Interviewer: The target is antibiotic biosynthesis monooxygenase from Candidatus Acetothermia bacterium: MYIVVSYWESLPGREEEFIKIGRKMGALMRRQPGVTLLETFKSGSKYVTVHGYKDEPTYRTLVQDPKGFFARAAGEHKIDEIARWLSSERGESLAYE

The starting antibody Fv, numbered sequentially along each chain, is: VH: QVQLQESGAELVRPGASVKLSCKASGYKIANSDVNWVKQRPGQGLEWIGNIIPYKGKVNYNQKFKDKATLTVDKSSNTAYIQLSSPTSEDSAVYYCTRITYLKDYWGQGTTLTVSA VL: DIQLTQSPALMSASPGEKVTMTCSASSSIQDVYWYQQKPRSSPKPWIYLTNALSSGVPARFSGSGSGTSYSLTISSMEAEDAATYYCQQRTSLPWTFGGGTKLELK

Folding the sequences together gives this model.
Amino acid sequence: MYIVVSYWESLPGREEEFIKIGRKMGALMRRQPGVTLLETFKSGSKYVTVHGYKDEPTYRTLVQDPKGFFARAAGEHKIDEIARWLSSERGESLAYE
Amino acid sequence: QVQLQESGAELVRPGASVKLSCKASGYKIANSDVNWVKQRPGQGLEWIGNIIPYKGKVNYNQKFKDKATLTVDKSSNTAYIQLSSPTSEDSAVYYCTRITYLKDYWGQGTTLTVSA
Amino acid sequence: DIQLTQSPALMSASPGEKVTMTCSASSSIQDVYWYQQKPRSSPKPWIYLTNALSSGVPARFSGSGSGTSYSLTISSMEAEDAATYYCQQRTSLPWTFGGGTKLELK
């Protein structure tokens, strides 16, 4: 499994709108083929999304590709007018035996 | 359409403070970081620092902390870099940039020449 | 501060040759960002998040790496690829750039 942790914050006065759009995008993203995990929580002023994919190519196609699901959804909802991406961390999950 | 338009080339004498501008269009500059990058002639790139207007926060590369002052005027949608006591080492092209998850935007650069 | 060392500083390649250049970090970073710069032009975002091509970048370009070792590869050199390429890290403040690799057409 390929795991990604993404950190966001809402712009001043836009938190309610960001949560609403984030819930809509998250629901659609969970239904995309190869998404194995997607949960978001608030920690202090930050929104933390933990998302998992069957493999790294699935993540690249859905999230990094300029023509992929995330880029289209982010453009449609104009996310950078309501929130700021802070950082992401990603990697292959360590196997448990 | 998002654009960053920087001020025109500057020629200054050593020690004469100078202020370069970066006007944003297509978005509110207060809603995004503004980064500044220096490039000396025939040389590589150096990150000077950034300003986060709605947080009132400025992060400086320590190399530039006593040289550069970053500010934003929200009413004119313009970011500024002020260089104190310029020397020949400050002769460079200065870029302003905006980073988003989807893409980076770069101004066209302002050439500063500090005369000998 | 995290130093980025690019190798080689200068290289040349003929049309059709495979080109590989490297960016080494003094400590582990999460990702590298690559820029292409031609004379009298601003740097252009080229590869972000180590391996994602920026819009309009030809498919012959690719990026790879992890930890302290990263690379940019051109599968088949074209004349328009002659430029200087810079890597950047955004893992730790201050953000830093590599010294660049100048790629010339042979």

Designer: Every structure and binding outcome here comes from computation rather than experiment.

Interviewer: Would aspartate in place of heavy Tyr101, with glutamine in place of light Tyr33, be expected to raise or lower binding?

Designer: Lower it sharply, the prediction says. Heavy Tyr101 rests against target Val63, Phe70 and Trp85, while light Tyr33 grazes that tryptophan. The variant cannot be placed reliably. A charge probably suits this hydrophobic patch poorly, but either mutation could be responsible.

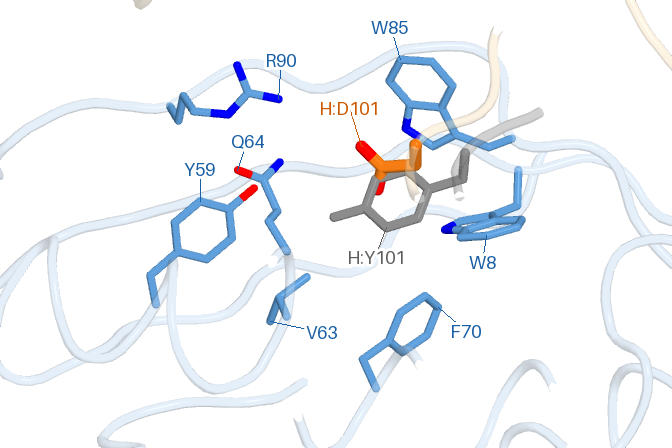
Aspartate in place of heavy Tyr101, with the old side chain gray, the new one orange, and target residues including Val63, Phe70 and Trp85 blue. The close-ups each come from a single predicted structure, whose polar contacts are dashed; the discussion ignores those that don't recur across predictions.

Interviewer: With serine in place of heavy Ile52 and aspartate in place of light Tyr33, would the binder hold on more firmly?

Designer: No, far less firmly in the model. The original residues only brush target Arg84 and Trp85, respectively, yet no dependable binding arrangement emerges. Both trials replace light Tyr33, hinting that its ring matters, though neither isolates it.

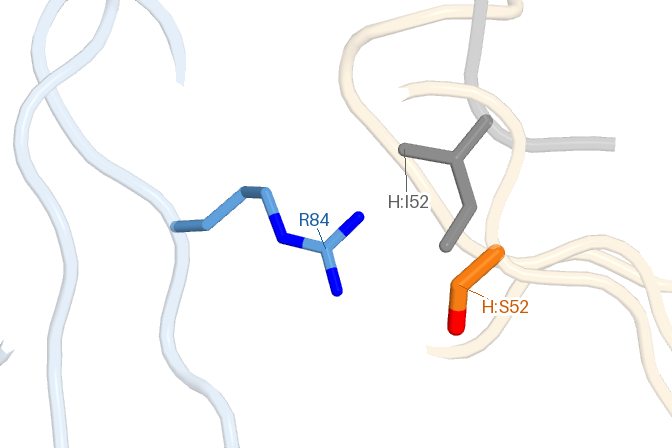
Serine in place of heavy Ile52, with target Arg84.

Interviewer: I'm curious whether glutamine in place of heavy Asn31, plus tryptophan in place of heavy Ile52, leaves the target bound more firmly.

Designer: No, less firmly, as modelled. Tryptophan presses closer to target Arg84 than isoleucine does, but glutamine only skims target Leu11, where asparagine sits snugly. Heavy Tyr54 and Lys55 also lose their bonds to target Glu9, perhaps because the bulky ring crowds their loop.

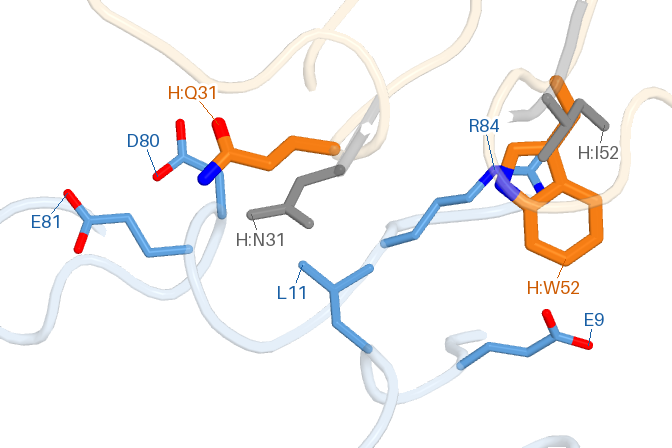
Glutamine in place of heavy Asn31 and tryptophan in place of heavy Ile52, with target Glu9, Leu11 and Arg84.

Interviewer: Say whether phenylalanine in place of heavy Tyr101, with histidine in place of light Leu93, hurts or helps.

Designer: Neither: predicted binding is about the same, so the starting design remains the current lead. Phenylalanine keeps the contacts with target Val63, Phe70 and Trp85, suggesting the hydroxyl is dispensable. Neither residue at light position 93 consistently reaches the target.

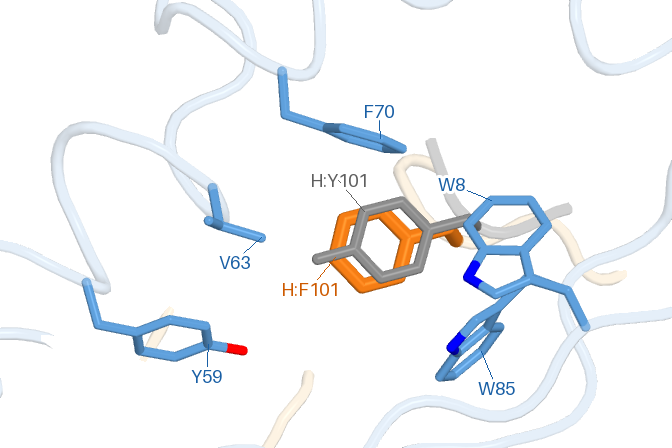
Phenylalanine in place of heavy Tyr101, with target Val63, Phe70 and Trp85.

Interviewer: Quick check on phenylalanine in place of both heavy Tyr101 and heavy Leu102: gain, loss, or wash?

Designer: A predicted gain, and this becomes the current lead. In CDR-H3, heavy Leu102 meets target Ala71, whereas phenylalanine also reaches target Gln64, Pro66 and Phe70. Heavy position 101 keeps its partners, so the broader ring at 102 is the likelier source of the gain.

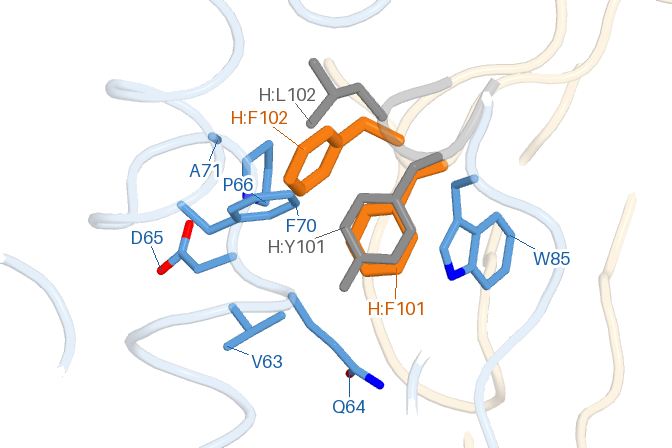
Phenylalanine in place of heavy Tyr101 and Leu102, with target Gln64, Pro66, Phe70 and Ala71.

Interviewer: Relative to the current lead, should glycine in place of heavy Tyr54 and tryptophan in place of heavy Phe101 raise or lower binding?

Designer: The model has them lowering it greatly. Heavy Tyr54 hydrogen-bonds to target Glu9 and Arg84 and lies against target Leu11 and Pro12. Glycine removes that side chain, and tryptophan may overfill the site by target Phe70. Without a trustworthy structure for the variant, both explanations are tentative.

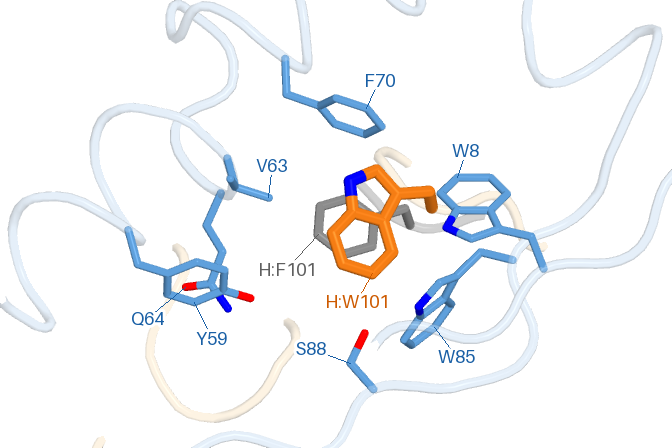
Tryptophan in place of heavy Phe101, with target Val63, Phe70 and Trp85.

Interviewer: Would tryptophan in place of light Leu49 give a firmer hold?

Designer: Yes, a firmer one is predicted, and it joins the current lead. Like leucine, this CDR-L2 tryptophan leans on target Gln64, but it adds contact with target Trp85 and a backbone hydrogen bond to target Arg60. Its larger face plausibly spans the gap between the target's helix and strand. Elsewhere, heavy Phe102 trades target Gln64 and Pro66 for Ala74.

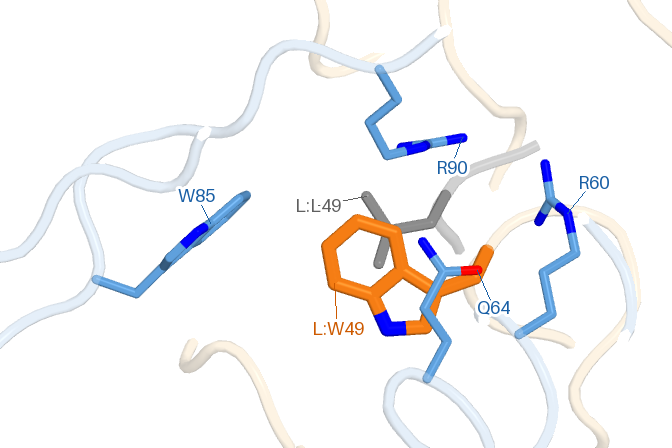
Tryptophan in place of light Leu49, with target Arg60, Gln64 and Trp85.

Interviewer: I'd like to know whether asparagine in place of light Gln30 leaves the target more firmly bound.

Designer: No, less firmly, by the prediction. Glutamine hydrogen-bonds to the backbone of target Ser88. Asparagine, one carbon shorter, seems unable to reach it and merely grazes target Glu89.

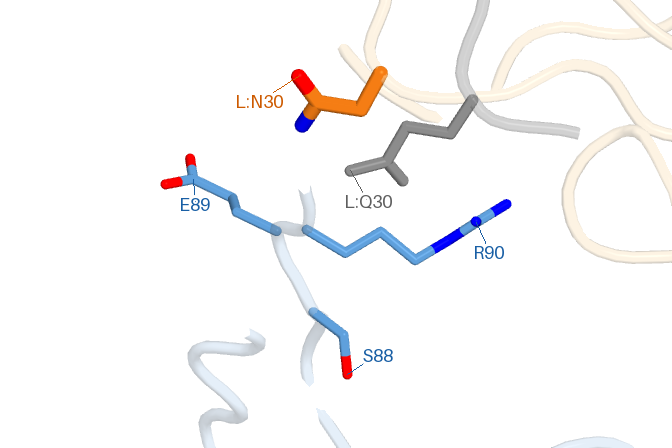
Asparagine in place of light Gln30, with target Ser88, Glu89 and Arg90.

Interviewer: Does arginine in place of heavy Thr100 hurt or help?

Designer: It hurts predicted binding. Both residues sit against target Asp80, and arginine even adds a salt bridge. Meanwhile heavy Phe102 leaves target Ala74 for Gln64 and Pro66. That shift may offset the charge pairing, but the contacts don't settle it.

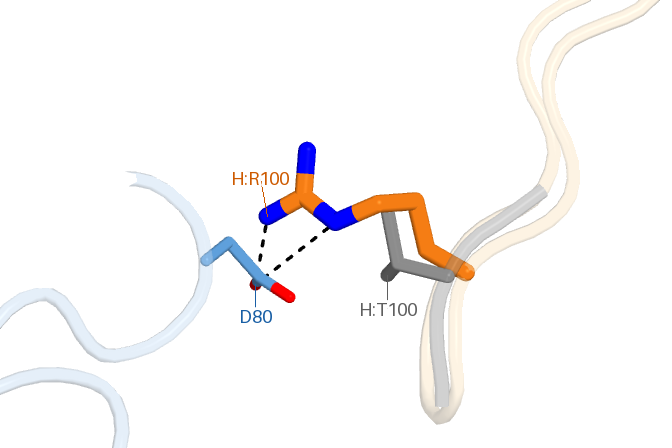
Arginine in place of heavy Thr100, with target Asp80.

Interviewer: Valine in place of heavy Ile52, and leucine in place of heavy Lys55: gain, loss, or wash?

Designer: A large computed loss. The smaller valine hardly reaches target Arg84, which isoleucine now lies against, and uncharged leucine cannot keep lysine's salt bridge to target Glu9. Heavy Tyr54 also slips off target Leu11 and Pro12, suggesting that the pair loosens CDR-H2.

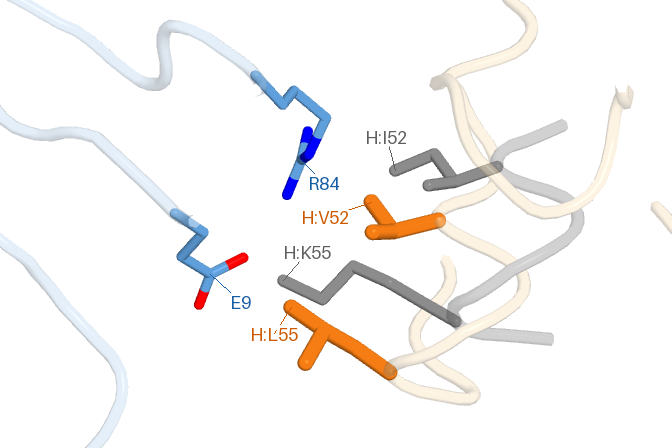
Leucine in place of heavy Lys55 and valine in place of heavy Ile52, with target Glu9 and Arg84.

Interviewer: Would you expect tryptophan in place of heavy Tyr54, with lysine in place of heavy Phe102, to raise or lower binding?

Designer: Lower it substantially, going by the model. Tryptophan still covers target Leu11, Pro12 and Arg84 but loses the hydrogen bond to Glu9. Lysine gives up phenylalanine's close fit around target Phe70, Ala71 and Ala74, a nonpolar surface unlikely to welcome a charge. Either mutation could dominate.

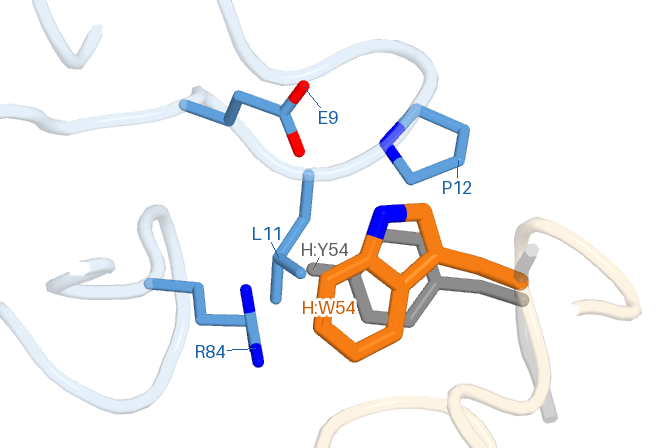
Tryptophan in place of heavy Tyr54, with target Glu9, Leu11, Pro12 and Arg84.

Interviewer: With leucine in place of both heavy Tyr54 and heavy Phe101, would the binder hold more firmly?

Designer: No, the predicted hold is weaker. Heavy Leu54 keeps target Pro12 and Arg84 but loses Glu9 and Leu11. Heavy Leu101 keeps target Phe70 and Trp85 while exchanging Val63 for Trp8. Hydrophobicity alone seems insufficient at one or both positions.

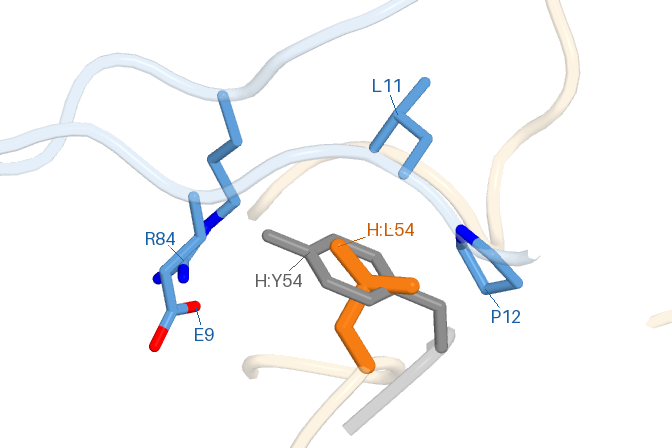
Leucine in place of heavy Tyr54, with target Glu9, Leu11, Pro12 and Arg84.

Interviewer: I wonder whether glutamate in place of heavy Asp33, with isoleucine in place of light Arg90, leaves the target bound more firmly.

Designer: Yes, more firmly in the prediction, and both enter the current lead. Glutamate preserves the salt bridge to target Arg84, while light position 90 has no lasting target contact either way. Heavy Phe102 gains target Trp8 and Ile79, so the benefit may be indirect, and neither mutation can take sole credit.

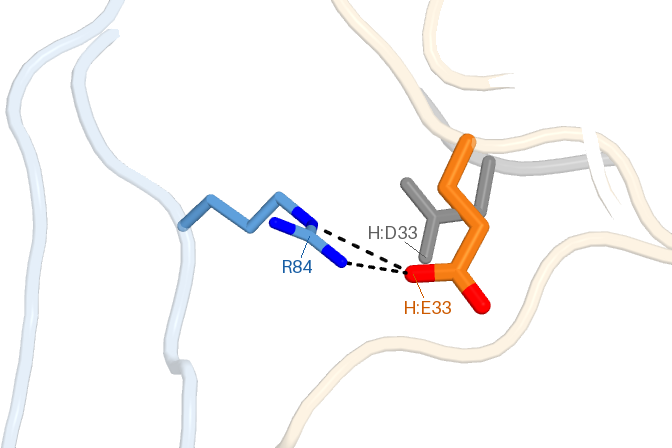
Glutamate in place of heavy Asp33, with target Arg84.

Interviewer: Say whether leucine in place of light Trp49, with glutamine in place of light Ser54, hurts or helps.

Designer: It hurts modelled binding badly. Leucine retains target Arg60 and Gln64 but loses Trp85, and heavy Phe102 lets go of target Trp8 and Ile79. Light position 54 has no consistent target partner before or after.

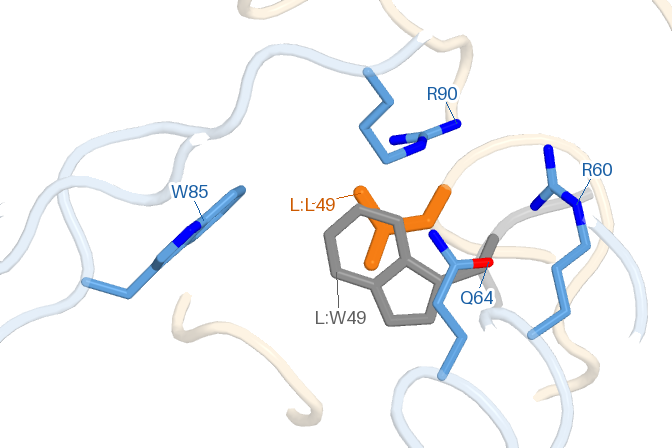
Leucine in place of light Trp49, with target Arg60, Gln64, Trp85 and Arg90.

Interviewer: Asparagine in place of heavy Asp104, with leucine in place of light Trp49: gain, loss, or wash?

Designer: A predicted loss, though milder. Neither residue at heavy position 104 steadily engages the target. Leucine here touches target Gln64 and Trp85 but lacks the backbone hydrogen bond to Arg60. Light Asp31 loses its salt bridge to that arginine, and heavy Phe102 again loses target Trp8 and Ile79.

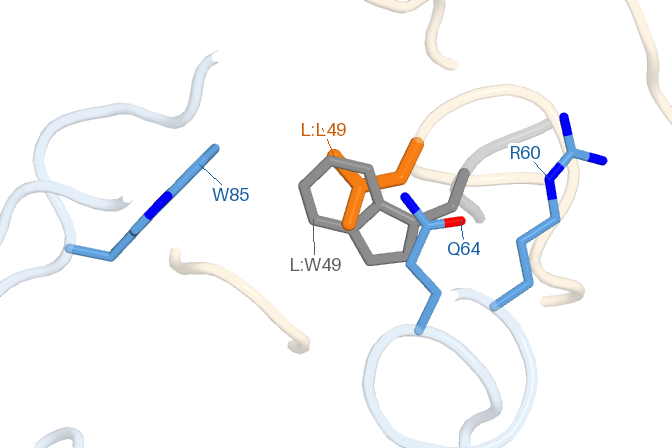
Leucine in place of light Trp49, with target Arg60, Gln64 and Trp85.

Interviewer: Would leucine in place of light Trp49, on its own, raise or lower binding?

Designer: Lower it steeply, as computed, which isolates this position. Contact with target Trp85 disappears, and the backbone hydrogen bond moves from target Arg60 to Gln64. In every return to leucine, heavy Phe102 loses target Trp8, suggesting that light Trp49 also helps seat CDR-H3.

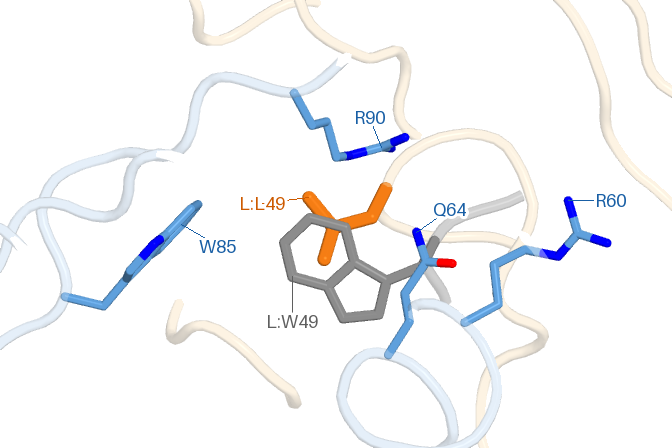
Leucine in place of light Trp49, with target Arg60, Gln64, Trp85 and Arg90.

Interviewer: Which design comes out best overall?

Designer: The one carrying heavy Glu33, Phe101 and Phe102 with light Trp49 and Ile90. It has a confidently modelled interface and is predicted to bind far better than the start: VH: QVQLQESGAELVRPGASVKLSCKASGYKIANSEVNWVKQRPGQGLEWIGNIIPYKGKVNYNQKFKDKATLTVDKSSNTAYIQLSSPTSEDSAVYYCTRITFFKDYWGQGTTLTVSA VL: DIQLTQSPALMSASPGEKVTMTCSASSSIQDVYWYQQKPRSSPKPWIYWTNALSSGVPARFSGSGSGTSYSLTISSMEAEDAATYYCQQITSLPWTFGGGTKLELK

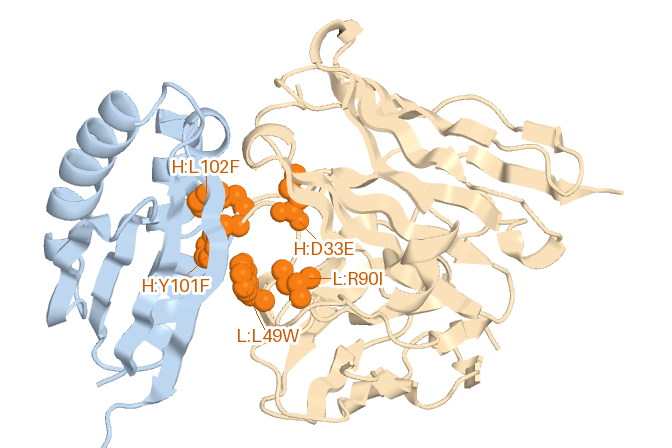
The final complex, with the target pale blue, the binder pale orange, and side chains that differ from the start as orange spheres.

Interviewer: What does this target want from a binder?

Designer: The predictions favor aromatic rings on its hydrophobic surface: phenylalanine or tyrosine at heavy 101 against target Val63, Phe70 and Trp85, phenylalanine at heavy 102 among target Trp8, Phe70, Ala71, Ala74 and Ile79, and tryptophan at light 49 across target Gln64 and Trp85.

Around these, they favor polar partners with suitable reach. Heavy Tyr54 and Lys55 engage target Glu9, heavy Glu33 pairs with target Arg84, and heavy Arg98 and Thr100 hydrogen-bond to target Asp80. Light Gln30 reaches the backbone of target Ser88, and light Asp31 pairs with target Arg60 and Arg90.

They disfavor leucine at light 49, the shorter asparagine at light 30, and arginine at heavy 100 despite its salt bridge. Less certainly, since those mutations come in pairs, they argue against charges at heavy 101 or 102 and against replacing light Tyr33 or heavy Ile52, Tyr54 and Lys55.